# Mutating a minibinder against an HPt domain-containing protein

The target was an HPt domain-containing protein from unclassified Picosynechococcus.

Target sequence: MFDDSRLAAEISLDDLMEIVSDDVEVLKDVLKSFLEDAPKLLQEMQNGLLSQDLETIERNAHTLKSNSRLFRAKIFAEQCQALEDNARQSNWSSVTVQVPKLCQNFQVIARVLTAKLEQL

Starting minibinder: NEIEDAIDELTGLYKLLLKAARQVGVDFKRQSADYLQGIGLTDEEFKELIVRSASAIKRANMFADKVARMIEALKKQ

Co-folded model of the target and the binder:
């Protein structure tokens, strides 16, 4: 709950809007693409826990980190970075805790981005 | 390092733009199939869908090209 408010507060579409030259429809399409893609990345990471596939967990954490920075979700991106590092180092005790937590925190990110998408 | 982080961010955006264009195409094909079977859109709505889908694909690809050029510029330093 405290973490939820901090996750949400920093999110901004200003950088993305600048890159797409204020094309609101392209911005909407990018957001939809992320909101559709990210749950698949997270599901693959959860499957990676079951199959001991650290490579997929590391790769998908990296992608989520980079995407999260596009909309200034710095706290979420730091969590992705930490997971990426722990997966790279084969730190299973951390990875098994971090993957479910990232899934939980993504729900907050998705809710905020969905609300912003509806207001465009 | 900051340059590598910027390249990673822009590469992510590039991929999202390409996926957006592809998804517009997938949705258009699905709705076109429905329309041709007499399901879903009216004739007028289908004409509007053609225009919107073509424009969305074109603009997403245009910005993907812009982002690709930004990535190449960063790699040259």
């Amino acid at each position: 709950m405290f973490d939820d408010s901090r996750l949400a507060a920093e999110i901004s579409l200003d950088d993305l809007m600048e890159i797409v030259s204020d094309d609101v429809e392209v911005l909407k399409d990018v957001l939809k693409s992320f909101l559709e893609d990210a749950p698949k990345l997270l599901q693959e990471m959860q499957n990676g826990l079951l199959s001991q596939d650290l490579e997929t967990i590391e790769r998908n954490a990296h992608t989520l980190k980079s995407n999260s920075r596009l909309f200034r979700a710095k706290i979420f991106a730091e969590q992705c970075q930490a997971l990426e590092d722990n997966a790279r180092q084969s730190n299973w005790s951390s990875v098994t805790v971090q993957v479910p937590k990232l899934c939980q925190n993504f729900q907050v990110i998705a809710r905020v981005l969905t609300a912003k998408l509806e207001q465009l | 390092n900051e340059i590598e982080d910027a390249i990673d961010e822009l590469t992510g955006l590039y991929k999202l733009l390409l996926k957006a264009a592809r998804q517009v195409g997938v949705d258009f094909k699905r709705q076109s199939a429905d329309y041709l079977q007499g399901i879903g859109l009216t004739d007028e709505e289908f004409k509007e869908l053609i225009v919107r889908s073509a424009s969305a694909i074109k603009r997403a690809n245009m910005f993907a090209d812009k982002v690709a050029r930004m990535i190449e510029a960063l790699k040259k330093q």

All structures and effects on binding were computed, and none was checked by experiment.

## Design 1: Leu13Ile + Ala20Leu

Computed binding went down sharply with Leu13Ile + Ala20Leu, and no reliable complex emerged. In the binder's first helix, Leu13 had packed against the target's Leu16, Ile19, Val30 and Leu70, and Ala20 against its Asp29. Either isoleucine's different branching or the extra bulk at position 20 may have spoiled the fit. The starting design remained the current lead.

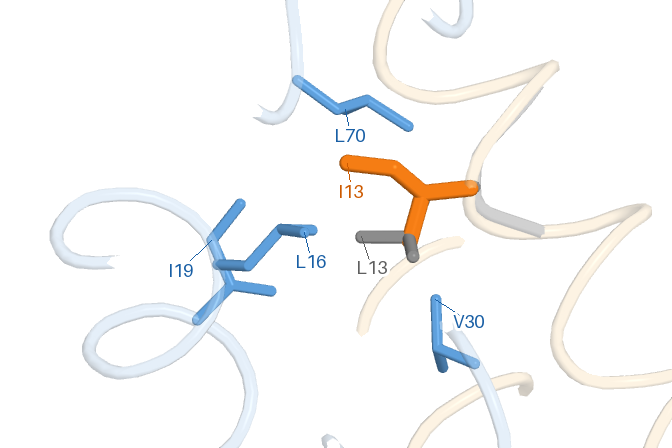
Leu13Ile overlaid on the earlier pose near target Leu16, Ile19, Val30 and Leu70, with the old side chain gray, the new one orange and target residues blue. Throughout, dashed lines are the polar contacts of just the one model drawn; only those that persist from model to model count as bonds in the text.

## Design 2: Glu9Ala + Leu17Ile

Glu9Ala + Leu17Ile was predicted to weaken binding and was dropped. Glu9 had rested against the target's Arg69, whereas alanine only grazed Ser66 and Leu70. Ile17 scarcely reached target Val30, which leucine had packed against. Either loss could explain the decline.

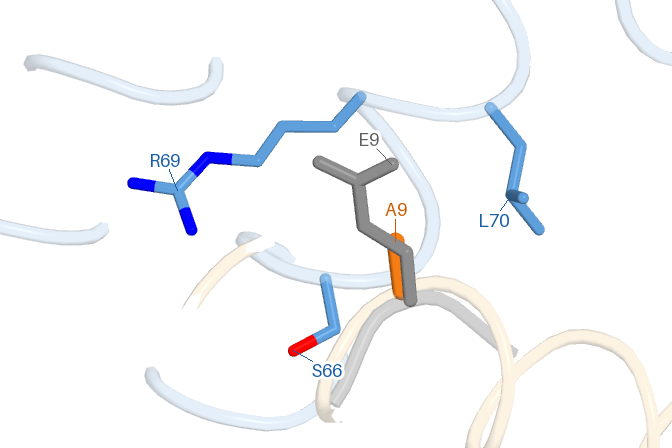
Glu9Ala with target Ser66, Arg69 and Leu70.

## Design 3: Leu17Phe + Arg59His

With Leu17Phe + Arg59His, predicted binding was greatly reduced, and the lead stood. The binder's placement became uncertain. Arg59, in its second helix, had lain against target Val26 and formed a salt bridge with Asp23, which a shorter, mostly neutral histidine would struggle to keep. Phe17 may also have crowded target Val30.

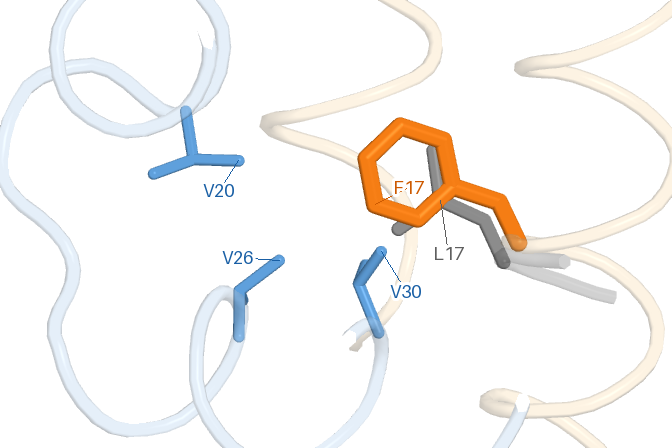
Leu17Phe with target Val20, Val26 and Val30.

## Design 4: Leu16Lys + Lys66Tyr

Leu16Lys + Lys66Tyr was predicted to weaken binding severely, leaving no credible pose to carry forward. The binder's Leu16 had nestled against target Val30, Ser33 and Phe34, a largely nonpolar setting unsuited to a charge. Tyrosine also removed the Lys66 amine, which had hydrogen-bonded to target Ser21 and the Ile19 backbone.

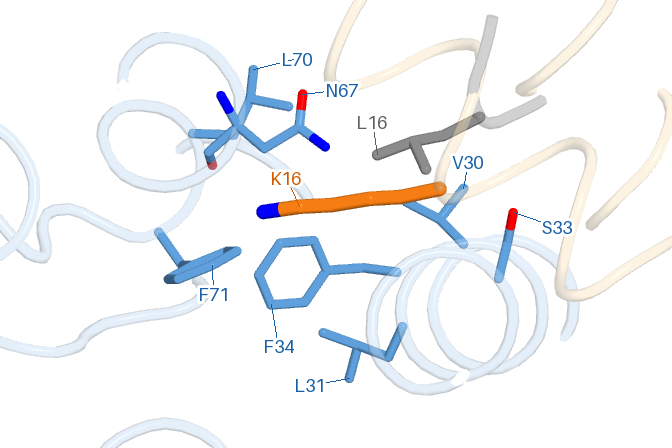
Leu16Lys overlaid on the earlier pose among target residues including Val30, Ser33 and Phe34.

## Design 5: Leu13Phe + Ala20Lys

Computed binding fell steeply for Leu13Phe + Ala20Lys, so neither mutation was kept. Phenylalanine preserved Leu13's hydrophobic character but changed its shape, while lysine might have paired with target Asp29 but needed more room than alanine. Without a dependable model, their effects could not be separated.

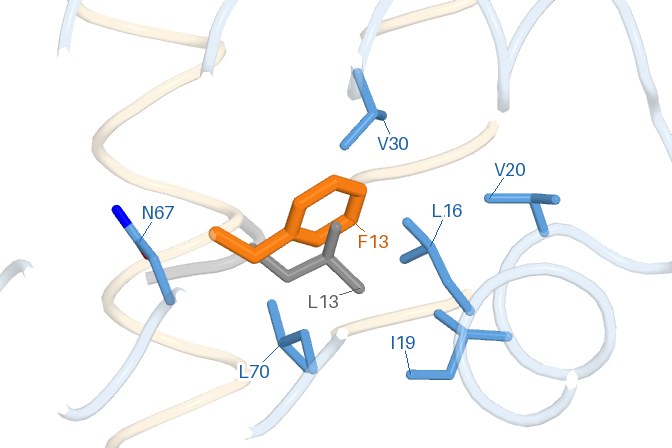
Leu13Phe with target residues including Leu16, Ile19, Val30 and Leu70.

## Design 6: Gln23Tyr + Lys66Tyr

Predicted binding was much reduced by Gln23Tyr + Lys66Tyr, which gave no convincing complex and was discarded. Gln23 had only brushed the target's Glu36, so it had little to lose. This second decline involving Lys66Tyr suggested that lysine's hydrogen bonds to the target mattered, although the mutation was never isolated.

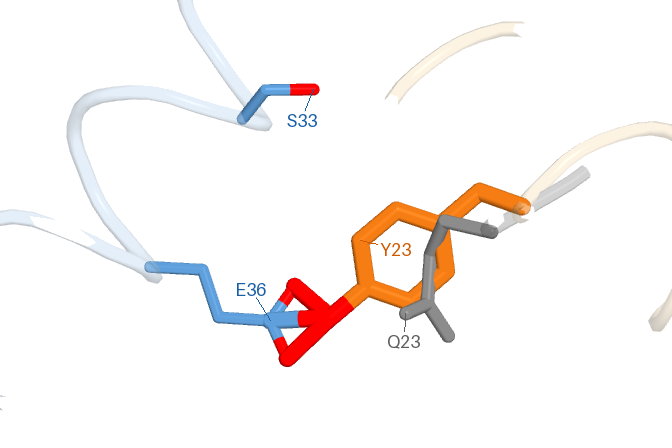
Gln23Tyr with target Ser33 and Glu36.

## Design 7: Lys19Tyr + Phe63Leu

Lys19Tyr + Phe63Leu sent computed binding far below that of the current lead, with no settled pose. Tyrosine could not replace Lys19's salt bridge to target Asp37. Leucine also offered less surface than the Phe63 ring, which had covered target Val20, Ser21, Asp23 and Val26.

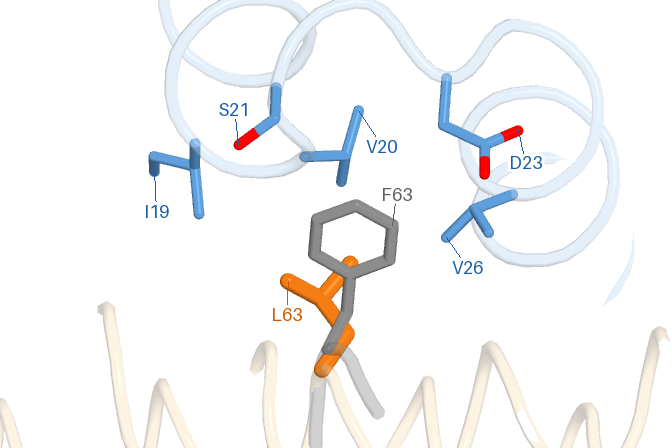
Phe63Leu with target Ile19, Val20, Ser21, Asp23 and Val26.

## Design 8: Glu9Asp + Leu10Lys

A large drop in computed binding followed Glu9Asp + Leu10Lys, and the pair was set aside. Aspartate shortened the acid beside target Arg69, while lysine replaced a leucine that had just skimmed target Ile19. The new pose was unreliable, and these modest contacts did not explain so large an effect.

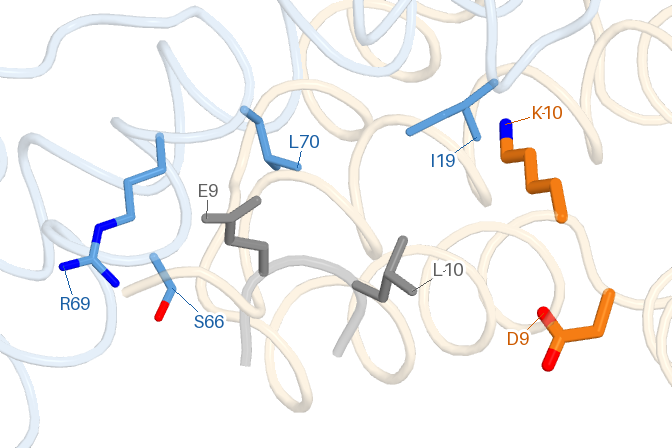
Glu9Asp + Leu10Lys overlaid on the earlier pose near target Ile19, Ser66, Arg69 and Leu70.

## Design 9: Leu13Met + Val67Phe

Leu13Met + Val67Phe was predicted to weaken binding greatly, and the lead was unchanged. The binder no longer docked convincingly. Flexible methionine may have matched the target's hydrophobic patch less well than Leu13, or phenylalanine may have been too large where Val67 had lightly touched target Ile19.

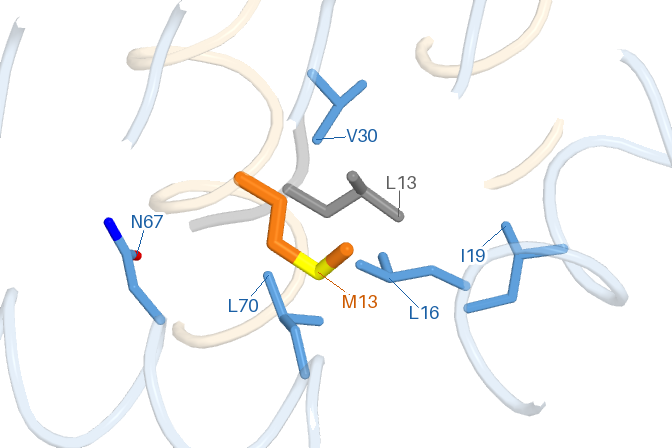
Leu13Met overlaid on the earlier pose near target Leu16, Ile19, Val30, Asn67 and Leu70.

## Design 10: Leu13Arg + Ala20Lys

For Leu13Arg + Ala20Lys, predicted binding was heavily reduced, and neither was retained. No trustworthy pose formed. Arginine brought a charge to a position surrounded by nonpolar target residues, a likely penalty, though Ala20Lys could also have contributed.

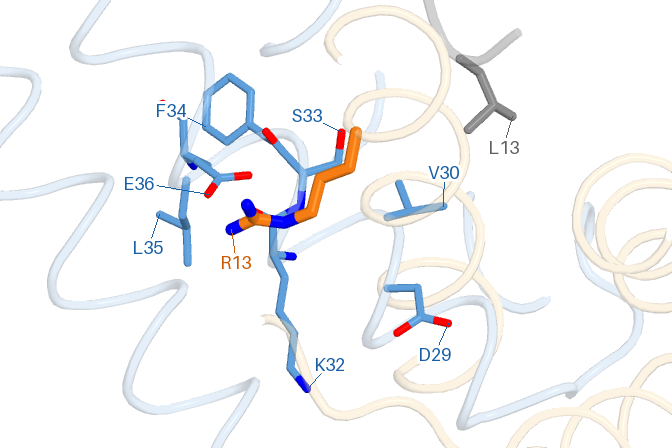
Leu13Arg overlaid on the earlier pose, with target residues Asp29, Val30 and Lys32 through Glu36.

## Design 11: Arg59His

Arg59His alone drove computed binding sharply down and was rejected. The complex lost its well-defined pose, probably because histidine lacked the reach and charge to engage target Asp23 and Val26. This mutation was enough to account for design 3, leaving the effect of Leu17Phe unknown.

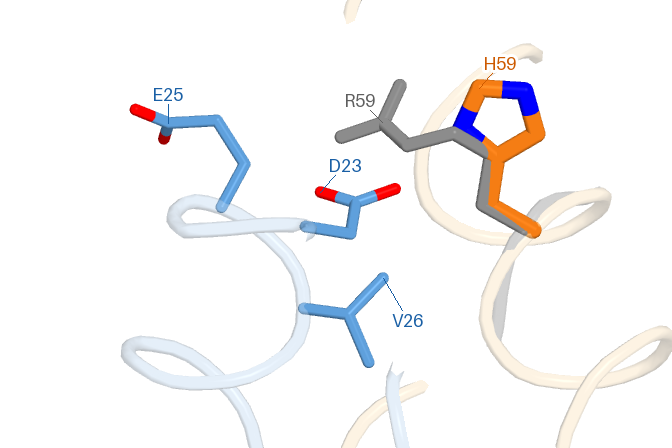
Arg59His with target Asp23, Glu25 and Val26.

## Design 12: Glu9Asp + Phe63Tyr

Predicted binding was improved by Glu9Asp + Phe63Tyr, and this design became the current lead. Asp9 kept glutamate's packing against target Arg69 and added a salt bridge, while the binder's Asp5 also packed against that arginine. Tyr63 retained ring contacts with target Val20, Asp23 and Val26 and gained a hydrogen bond to the Val20 backbone.

Both mutations added a polar interaction, so neither could take sole credit. Since Glu9Asp was tolerated here, Leu10Lys became the likelier cause of the drop in design 8.

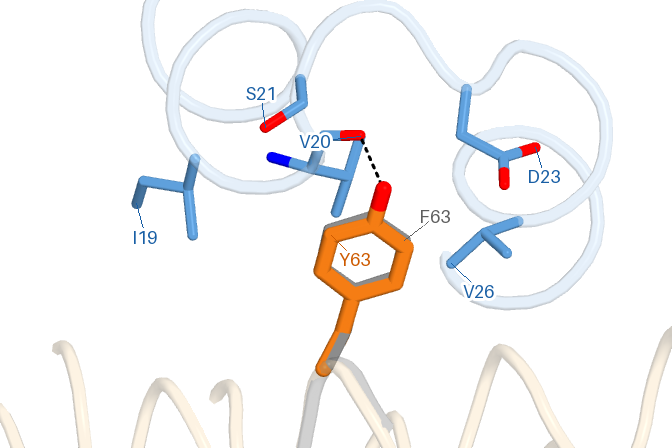
Phe63Tyr with target Ile19, Val20, Ser21, Asp23 and Val26.

## Design 13: Asp9Ser + Leu13Ala

Computed binding went down with Asp9Ser + Leu13Ala, so design 12 stayed ahead. Serine gave up the salt bridge to target Arg69, and Ala13 reached only Leu70 of leucine's four target partners. The binder's Leu16 also lost its contacts with target Ser33. Binder Asp8 picked up interactions with Ser66 and Arg69, but these apparently did not compensate.

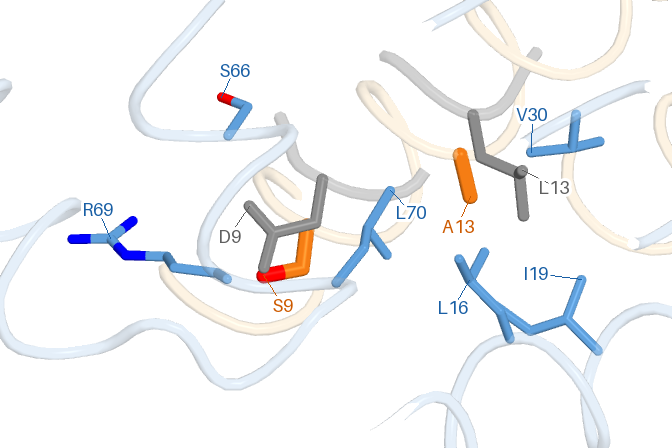
Asp9Ser + Leu13Ala with target Leu16, Ile19, Val30, Ser66, Arg69 and Leu70.

## Design 14: Gly12Gln + Asp34Arg

Gly12Gln + Asp34Arg was predicted to strengthen binding, and both joined the current lead. Glycine had hardly touched target Asn67, whereas glutamine packed against both Ser66 and Asn67, polar partners suited to its amide. Binder Asp9 gained a hydrogen bond to Ser66, and Lys19 settled against target Ser33, although binder Leu16 lost its backbone hydrogen bond there.

Position 34 had no lasting target contact before or after. Gln12 was therefore the more plausible contributor, but an indirect effect of Arg34 remained possible.

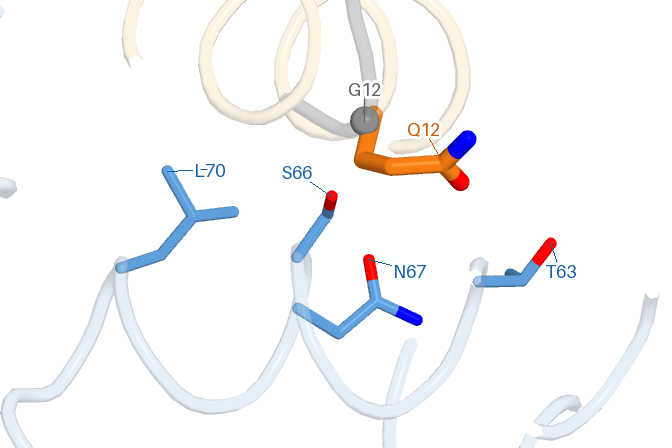
Gly12Gln with target Thr63, Ser66, Asn67 and Leu70.

## Design 15: Ala56Arg

Computed binding went up with Ala56Arg, which was carried forward. Alanine, in the second helix, had been only just within reach of target Asp29. Arginine formed a salt bridge with it and packed against Glu25, while binder Arg59 gained its own bridge to Glu25. A long, positive side chain evidently suited this acidic stretch.

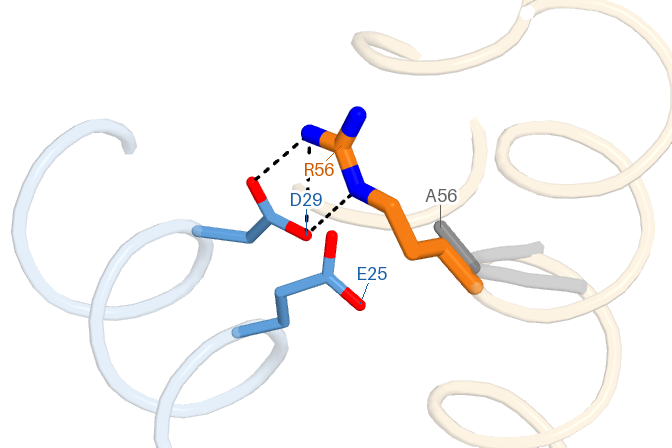
Ala56Arg with target Glu25 and Asp29.

## Design 16: Asp9Glu + Arg59Asp

Asp9Glu + Arg59Asp reduced predicted binding substantially and was not adopted. Glu9 still lay against target Arg69 but lost the salt bridge and the hydrogen bond to Ser66. Asp59 replaced bridges to target Asp23 and Glu25 with a negative charge close to Asp23, a likely repulsion. Binder Arg52 also lost its bridge to Glu25, and Tyr63 its hydrogen bond to Asp23. Both mutations probably contributed.

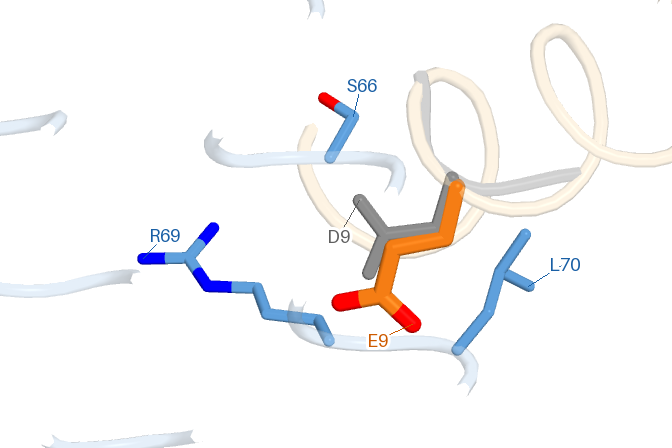
Asp9Glu with target Ser66, Arg69 and Leu70.

## The final design

Design 15 was the best overall, carrying Glu9Asp + Gly12Gln + Asp34Arg + Ala56Arg + Phe63Tyr. Its interface was modeled with confidence, and predicted binding was greatly improved over the start.

Final sequence: NEIEDAIDDLTQLYKLLLKAARQVGVDFKRQSARYLQGIGLTDEEFKELIVRSASRIKRANMYADKVARMIEALKKQ

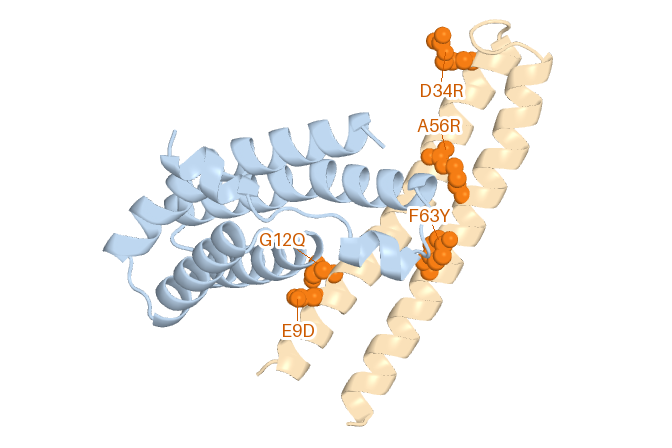
The final complex, with the target pale blue, the binder pale orange and side chains that differ from the start as orange spheres.

## What this target wants from a binder

On the first helix, the predictions favor leucines at 13, 16 and 17 against the target's hydrophobic patch, which includes Ile19, Val30, Phe34 and Leu70. Around them, they favor Asp5 and the short acid Asp9 facing target Arg69, Asp8 facing His62, Gln12 against Ser66 and Asn67, and Lys19 paired with Asp37.

On the second helix, they favor arginines at 52, 56 and 59 for the target's acidic Asp23, Glu25 and Asp29. Tyr63 supplies a ring and hydrogen bonding near the target's loop, while Lys66 bonds to its Ile19 backbone.

The clearest thing to avoid is losing Arg59. The predictions also discourage reshaping or charging the binder's interface leucines, enlarging Ala20 and replacing Lys66, although those changes were only tried in pairs.